# Nanobody design review: an Ada metal-binding domain protein

The target was the Ada DNA repair metal-binding domain-containing protein from Actinomycetes.

Target sequence: MVNPALYGVSTTRIFCRFGCPSRPPKPENVIYFLSSSEAVLQGFRPCKRCRPDQAKSPTEAFAEFVCHQLSEMGRADPSRRIDDHAIQLGLSRRQLERIVRASRGQSPRVFIQSACQEVL

Starting nanobody, numbered sequentially: QVQLQESGGGLVQPGGSLRLSCAASGFTFSNYYMSWVRQAPGEGREWVSFITDNGSIRYYADSVKGRFTIARDNVKNTLYLLMDSLKSDDTAVYYCAKYPSFYHRGYENYWGQGTQVTVSS

Modelled complex:
Amino acid sequence: MVNPALYGVSTTRIFCRFGCPSRPPKPENVIYFLSSSEAVLQGFRPCKRCRPDQAKSPTEAFAEFVCHQLSEMGRADPSRRIDDHAIQLGLSRRQLERIVRASRGQSPRVFIQSACQEVL
Amino acid sequence: QVQLQESGGGLVQPGGSLRLSCAASGFTFSNYYMSWVRQAPGEGREWVSFITDNGSIRYYADSVKGRFTIARDNVKNTLYLLMDSLKSDDTAVYYCAKYPSFYHRGYENYWGQGTQVTVSS
């Protein structure tokens, strides 16, 4: 019944929120936490990229979720049309464009291209 | 097998209220982020509202903010959309959507059958 909000990387002693833009850790190095306080008590420090110790607005949380999912879908199928990505997320094309531009300053296509290049 | 069943739609006058329900089965409901999505006649699907797995974060499209409330009951495995101050522009088939969890990587989304909401005078 407990669904953790945070994960720690045992090799680095850094904890992150899910959806962190950092490279995902290997599963064997993951420790789960219910709270920042728990992670700190266990000797972990907050990731500077995703700032799991700070509250996020609902707008920021949704935008991070959308961008994370979009990058995963883009990597899995680089030729998929933006309209099809929007359908998979349950968004109109306009909604997807607005969310990604507000959060990342880029169109969805440019964002996906950048995310795919980061793998290289 | 993932199953999502929407209910609670109907015909209502402008300014009226409805409560939509989405019964979930075939997966651990409390592990998944959920949304309501709607589709008006002749239009593409439009996201309406989003809720995290434990309900701590809820977010709304600008067109429904202040009028709609998303909620979930993780004991009853049910997602809700409380709709107030309904307008003719809200006429659509409403679907609940299961997203992949942040905790488990994936990109498969699942949709219910939908429930019709009609707002007319």

All structures and binding effects here are model predictions, and experiments might show otherwise.

## 1. Pro100Asn

Pro100, in the binder's CDR3, only grazed target Phe65 and Gln69. With asparagine there, the mutant was predicted to bind worse than the starting design, which remained the current lead. No reliable pose emerged. Such light contacts did not explain the loss, though proline may have steadied the loop in this background.

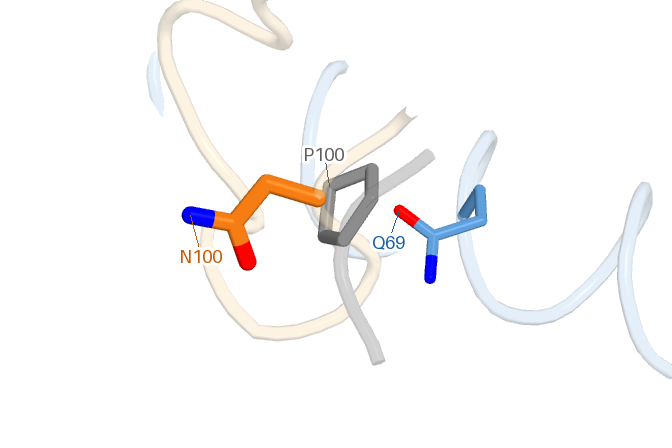
Pro100Asn overlaid on the earlier pose near target Gln69, with the old side chain gray, the new one orange and the target blue. Throughout, dashed lines are the polar contacts of just the one model drawn; the text follows the consensus of the predictions, so the two can differ.

## 2. Arg58Leu + Arg105Met + Asn109Ser

CDR2 Arg58 brushed target Pro58. In CDR3, Arg105 formed a salt bridge with target Glu72, close to the like-charged Arg75, and Asn109 hydrogen-bonded to the backbone of target Gln88. Predicted binding was weaker, and the mutant could not be placed with confidence. Serine may have been too short to keep the hydrogen bond, but no mutation was isolated.

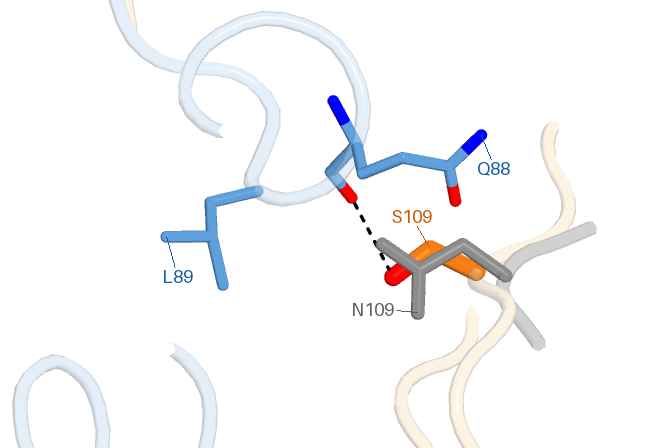
Asn109Ser beside target Gln88 and Leu89.

## 3. Tyr103Ser + Arg105Ser

CDR3 Tyr103 lay against target Asn3, Pro4 and Phe18, while Arg105 paired with target Glu72. Predicted binding was essentially unchanged, and the current lead was kept. Neither serine held a lasting contact, suggesting that the ring and the salt bridge were dispensable. Repulsion from target Arg75 may have offset the bridge's value.

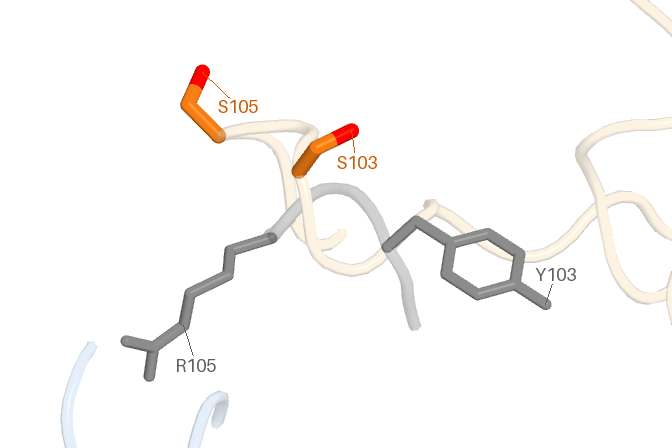
Tyr103Ser + Arg105Ser, with the old binder overlaid on the new pose and no target residue near enough to draw.

## 4. Phe102Leu + Tyr103Ser

CDR3 Phe102 touched target Phe18, Gly19, Phe65 and His68, and Tyr103 touched target Asn3, Pro4 and Phe18. The mutant was predicted to bind about as well and was not adopted. In a shifted pose, Leu102 retained target Phe65 and His68, while Ser103 had no stable partner. A smaller hydrophobic side chain apparently sufficed against the target helix.

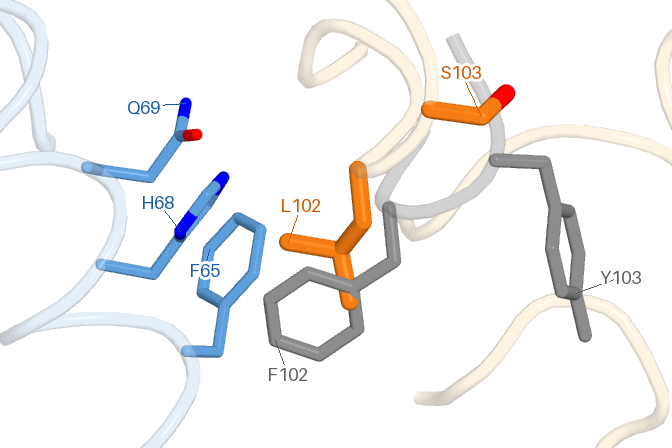
Phe102Leu + Tyr103Ser near target Phe65, His68 and Gln69, with the old binder overlaid on the new pose.

## 5. Asn31Thr + Ile57Leu + Pro100Asn

CDR1 Asn31 skimmed target Asn3, CDR2 Ile57 rested on target Pro58 and Ala61, and Pro100 grazed target Phe65 and Gln69. Predicted binding was reduced, with no dependable pose. Pro100Asn had already been unfavorable alone and could have accounted for this, leaving the other two mutations unresolved.

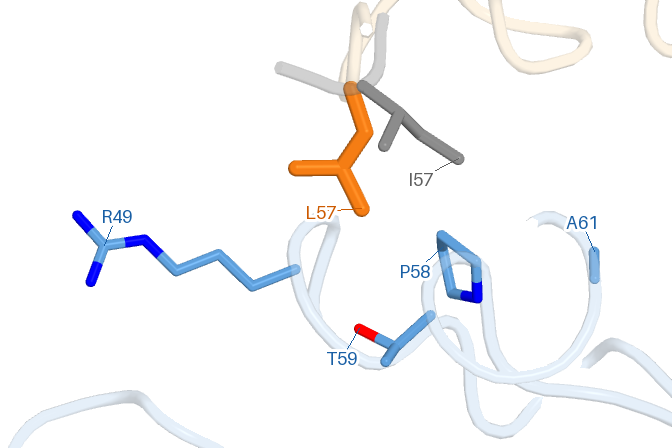
Ile57Leu near target Arg49, Pro58, Thr59 and Ala61.

## 6. Phe50Tyr

CDR2 Phe50 sat against target Phe62 and Phe65. Adding a hydroxyl weakened predicted binding and left the pose uncertain. The polar group may have been buried against these aromatic rings, giving up water without gaining a hydrogen-bond partner.

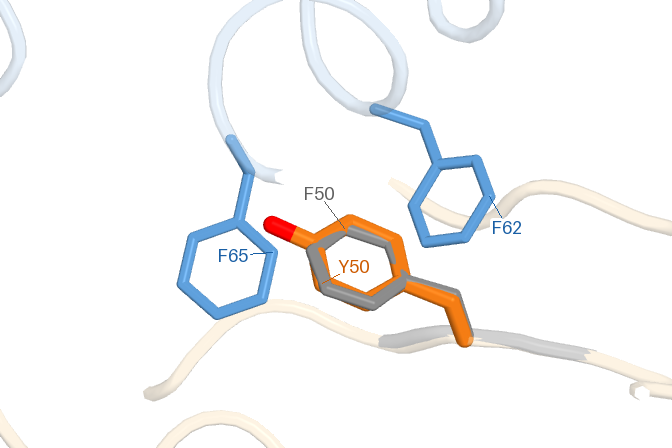
Phe50Tyr overlaid on the earlier pose beside target Phe62 and Phe65.

## 7. Arg58Tyr + Pro100Leu + Phe102Leu

Arg58 lightly touched target Pro58, as Pro100 did target Phe65 and Gln69. Phe102 met target Phe18, Gly19, Phe65 and His68. Predicted binding stayed about level, so the current lead stood.

The pose moved: Tyr58 hydrogen-bonded to the backbone of target Lys48, the Leu100 backbone bonded to target Gln69, and Leu102 kept target Phe65 and His68. Binder Tyr103 lost target Asn3 and Pro4, so gains and losses may have cancelled.

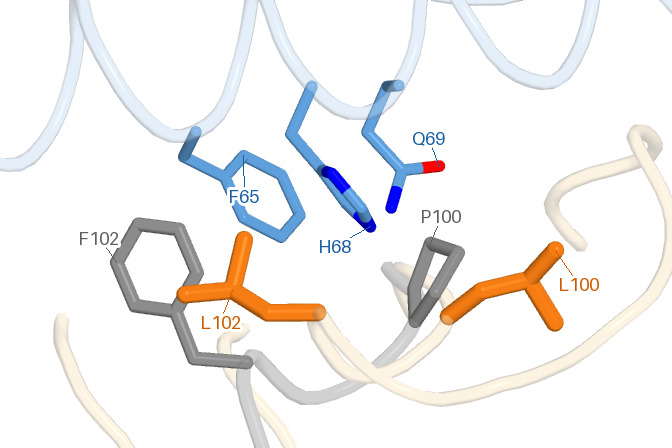
Pro100Leu + Phe102Leu near target Phe65, His68 and Gln69, with the old binder overlaid on the new pose.

## 8. Asp53Glu + Tyr99Arg + Arg105Asn

CDR2 Asp53 brushed target Asn3, and Arg105 paired with target Glu72. CDR3 Tyr99 packed against target Phe65 and Leu89 and hydrogen-bonded to the latter's backbone. The mutant was predicted to bind worse and gave no trustworthy pose. A charge at position 99, among hydrophobic neighbors, was a plausible cause, although it was not tested alone.

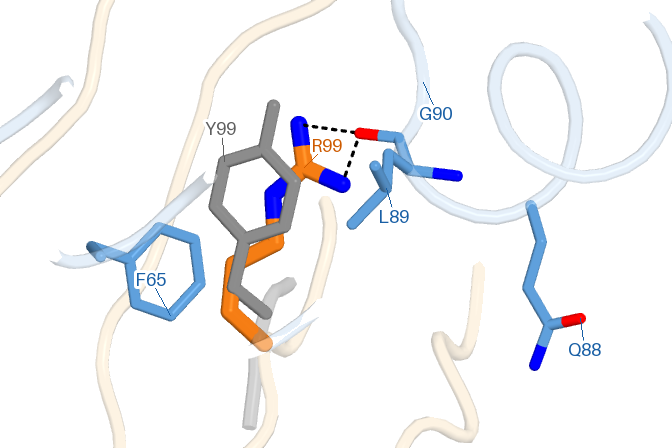
Tyr99Arg near target Phe65, Gln88, Leu89 and Gly90.

## 9. Tyr59Ser

CDR2 Tyr59 covered target Pro58, Thr59 and Phe62. Predicted binding was improved, and this mutant became the current lead. Ser59 still touched target Pro58 and Phe62, while binder Asp53 gained packing against target Asn3 and a hydrogen bond to its backbone. Removing the bulky ring may have let CDR2 settle more comfortably.

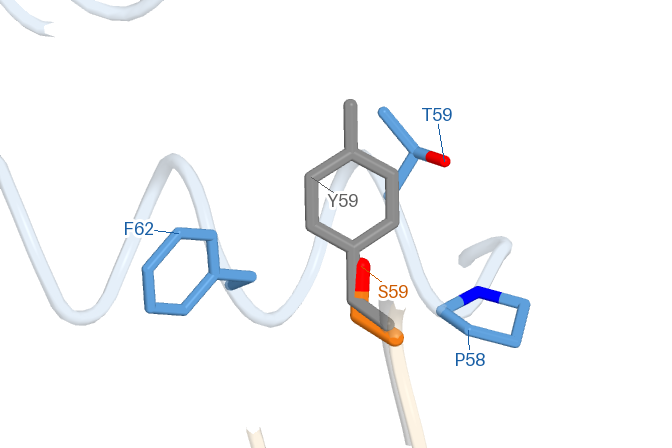
Tyr59Ser beside target Pro58, Thr59 and Phe62.

## 10. Phe102Leu + Tyr103Ile + Glu108Asp

In the current lead, Phe102 contacted target Phe18, Phe65 and His68, and Tyr103 contacted target Asn3, Pro4 and Tyr32. CDR3 Glu108 had no consistent partner. The mutant was predicted to bind better, and all three mutations were carried forward.

Leu102 kept target Phe65 and His68, Ile103 kept target Pro4, and Asp108 just reached target Gln88. Binder Asp53 lost its packing on target Asn3. These sparser contacts did not explain the gain.

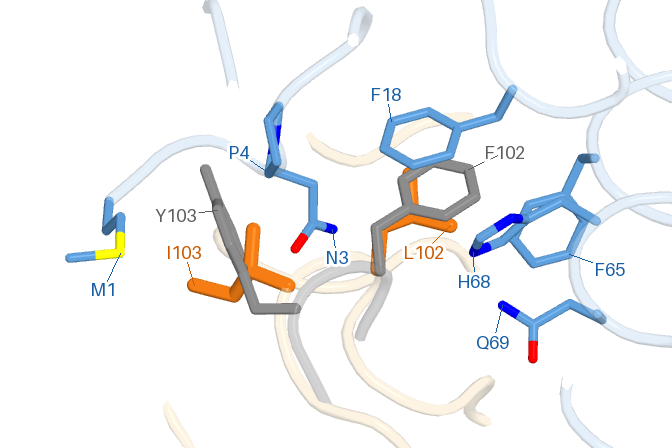
Phe102Leu + Tyr103Ile among target residues including Asn3, Pro4, Phe18, Phe65 and His68.

## 11. Leu102Asp + Gly106His

Leu102 leaned on target Phe65 and His68, and CDR3 Gly106 skimmed target Gln69 and Glu72. Predicted binding was far weaker, and no convincing pose was found. A carboxylate would poorly suit the aromatic surface, and histidine may have crowded the helix or strained the loop. Either could have been responsible.

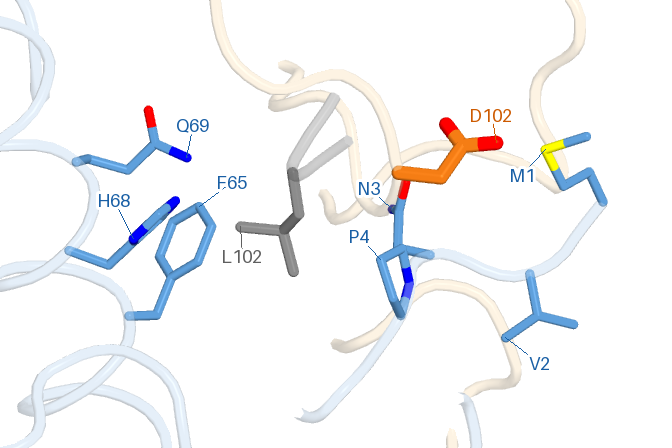
Leu102Asp overlaid on the earlier pose near target residues including Asn3, Phe65, His68 and Gln69.

## 12. Tyr107Trp

CDR3 Tyr107 rested on target Met73 and Ala76. Tryptophan left predicted binding about the same and was not retained. Trp107 touched target Glu72 and Met73, so the larger ring seemed merely to trade one contact for another.

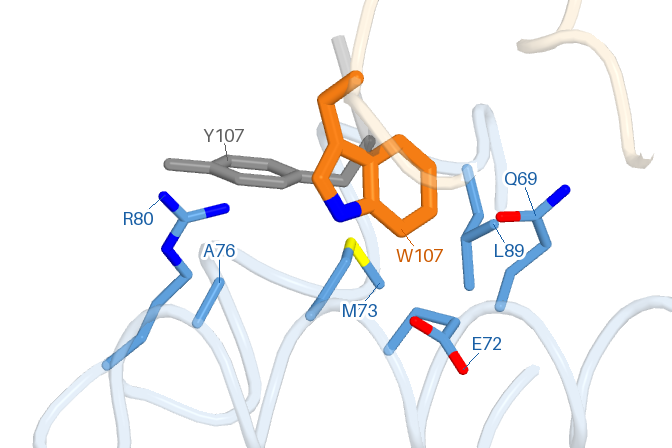
Tyr107Trp near target residues including Glu72, Met73 and Ala76.

## 13. Tyr33Arg + Asp108Gly

CDR1 Tyr33 packed against target Phe65, and Asp108 lightly touched target Gln88. The pair reduced predicted binding. Arg33 and Gly108 kept those respective partners, but binder Ile103 lost target Pro4. Arginine may have matched the target's ring less well, or glycine may have loosened CDR3.

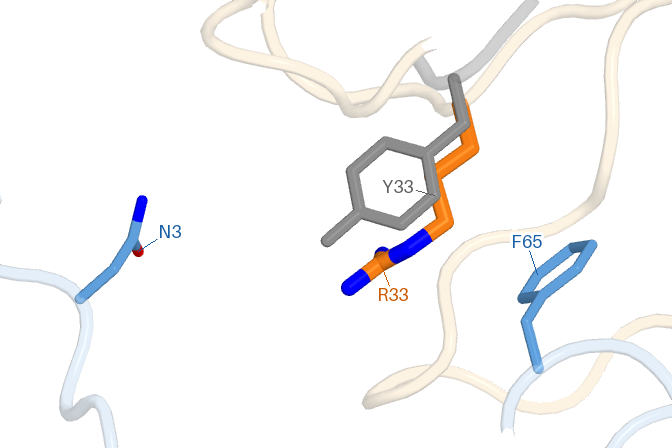
Tyr33Arg beside target Asn3 and Phe65.

## 14. Asp53Gly + Tyr99Arg + Tyr107Trp

Asp53 hydrogen-bonded to the backbone of target Asn3. Tyr99 touched target Phe65 and bonded to the backbone of target Leu89, while Tyr107 lay on target Met73 and Ala76. The mutant was predicted to bind far worse and could not be reliably positioned. Since Tyr107Trp alone had been neutral, suspicion fell on the lost Asp53 bond and on Tyr99Arg, shared with mutant 8.

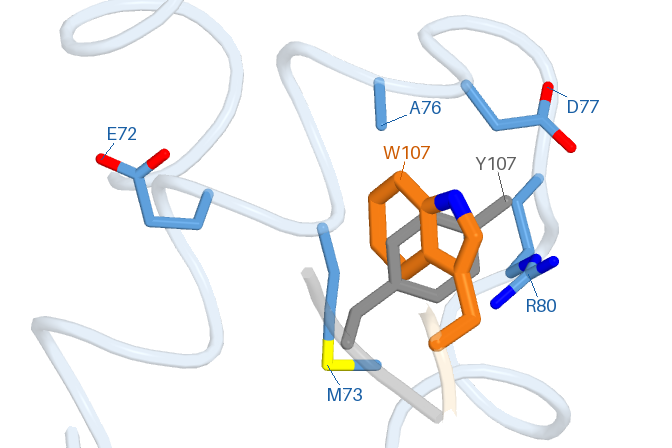
Tyr107Trp overlaid on the earlier pose near target Glu72, Met73, Ala76, Asp77 and Arg80.

## 15. Phe50Trp + Pro100Asn

Phe50 contacted target Phe62 and Phe65, and Pro100 grazed target Gln69. Predicted binding was stronger, making this mutant the current lead.

Trp50 kept both rings and added target Ala61, and the Asn100 backbone hydrogen-bonded to target Gln69. Binder Asn31, Tyr33 and Tyr99 gained packing on target Val2, Asn3 and Leu89, respectively. The indole plausibly filled the hydrophobic patch more fully. However, Pro100Asn had been unfavorable only in an earlier background, so neither mutation could take sole credit.

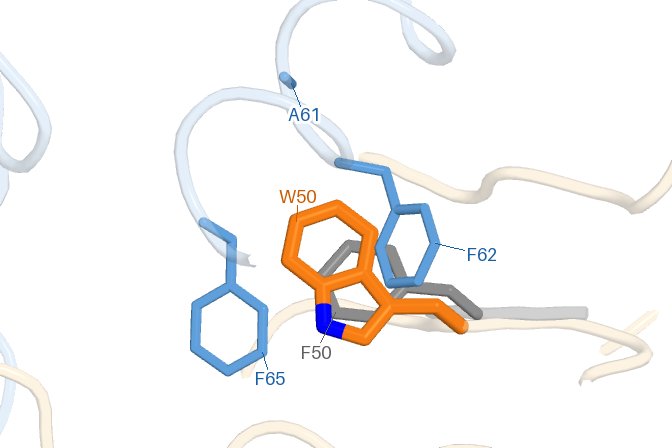
Phe50Trp beside target Ala61, Phe62 and Phe65.

## 16. Ile57Phe + Ser101Phe + Leu102Asn

Ile57 touched target Pro58 and Ala61, and CDR3 Ser101 touched target Val2. Leu102 packed against target Asn3, Phe18 and Phe65, with backbone hydrogen bonds to target Asn3 and His68. Predicted binding was greatly reduced.

In an altered pose, Phe57 met target Gln54, Lys56, Ser57 and Pro58, Phe101 brushed target Phe65 and Gln69, and Asn102 held nothing consistently. Binder Asn31 and Tyr33 lost their contacts with the target's N-terminus. Added bulk may have displaced the binder, compounded by lost hydrophobic packing at position 102.

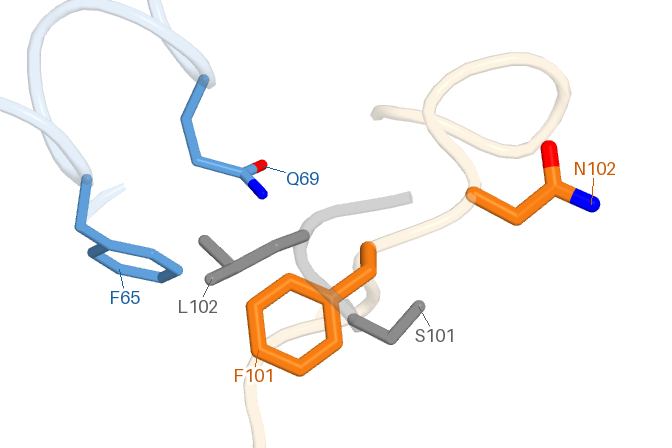
Ser101Phe + Leu102Asn near target Phe65 and Gln69, with the old binder overlaid on the new pose.

## 17. Trp50Phe + Ile57Val + Tyr99Phe

Trp50 covered target Ala61, Phe62 and Phe65, and Ile57 met target Pro58 and Ala61. Tyr99 lay against target Phe65 and Leu89, bonding to the latter's backbone. The mutant was predicted to bind much worse, had no credible pose and was set aside. Two side chains shrank and position 99 lost its hydroxyl, so poorer packing and a missing hydrogen bond may both have mattered.

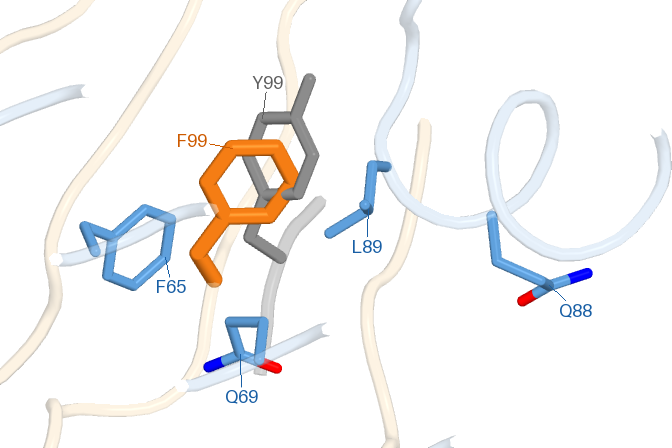
Tyr99Phe near target Phe65, Gln69, Gln88 and Leu89.

## The resulting design

Mutant 15 was the best overall, carrying Phe50Trp + Tyr59Ser + Pro100Asn + Phe102Leu + Tyr103Ile + Glu108Asp. It was predicted to bind far better than the starting nanobody, with moderate confidence in the modelled interface.

Final sequence: QVQLQESGGGLVQPGGSLRLSCAASGFTFSNYYMSWVRQAPGEGREWVSWITDNGSIRSYADSVKGRFTIARDNVKNTLYLLMDSLKSDDTAVYYCAKYNSLIHRGYDNYWGQGTQVTVSS

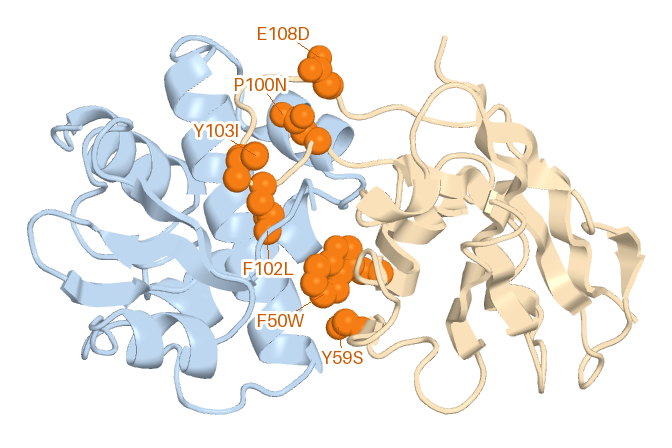
The final complex, with the target pale blue, the binder pale orange and side chains that differ from the start as orange spheres.

## What this target wants from a binder

The predictions favored hydrophobic cover for target Phe62 and Phe65, supplied by binder Tyr33, Trp47, Trp50, Tyr99 and Leu102. Tyr99 also bonded to the target backbone, and every mutant replacing it had weaker predicted binding, though always alongside other mutations. Near target Pro58, the favored binder pairing was Ile57 with a small Ser59, the only gain traced to a single mutation.

Framework Val37, Arg45, Trp47 and Trp111, together with CDR3 Asn109, held the target stretch from Gln88 to Ser92, although the framework was never varied. Binder positions 103 and 105 appeared tolerant, position 107 accepted tyrosine or tryptophan, and asparagine at 100 was favored only in combination.

The predictions argued against a hydroxyl on the ring at binder position 50. Less certainly, because the mutations came in groups, they disfavored arginine at 33 or 99, polar or charged side chains at 102, and bulky rings at 57 and 101.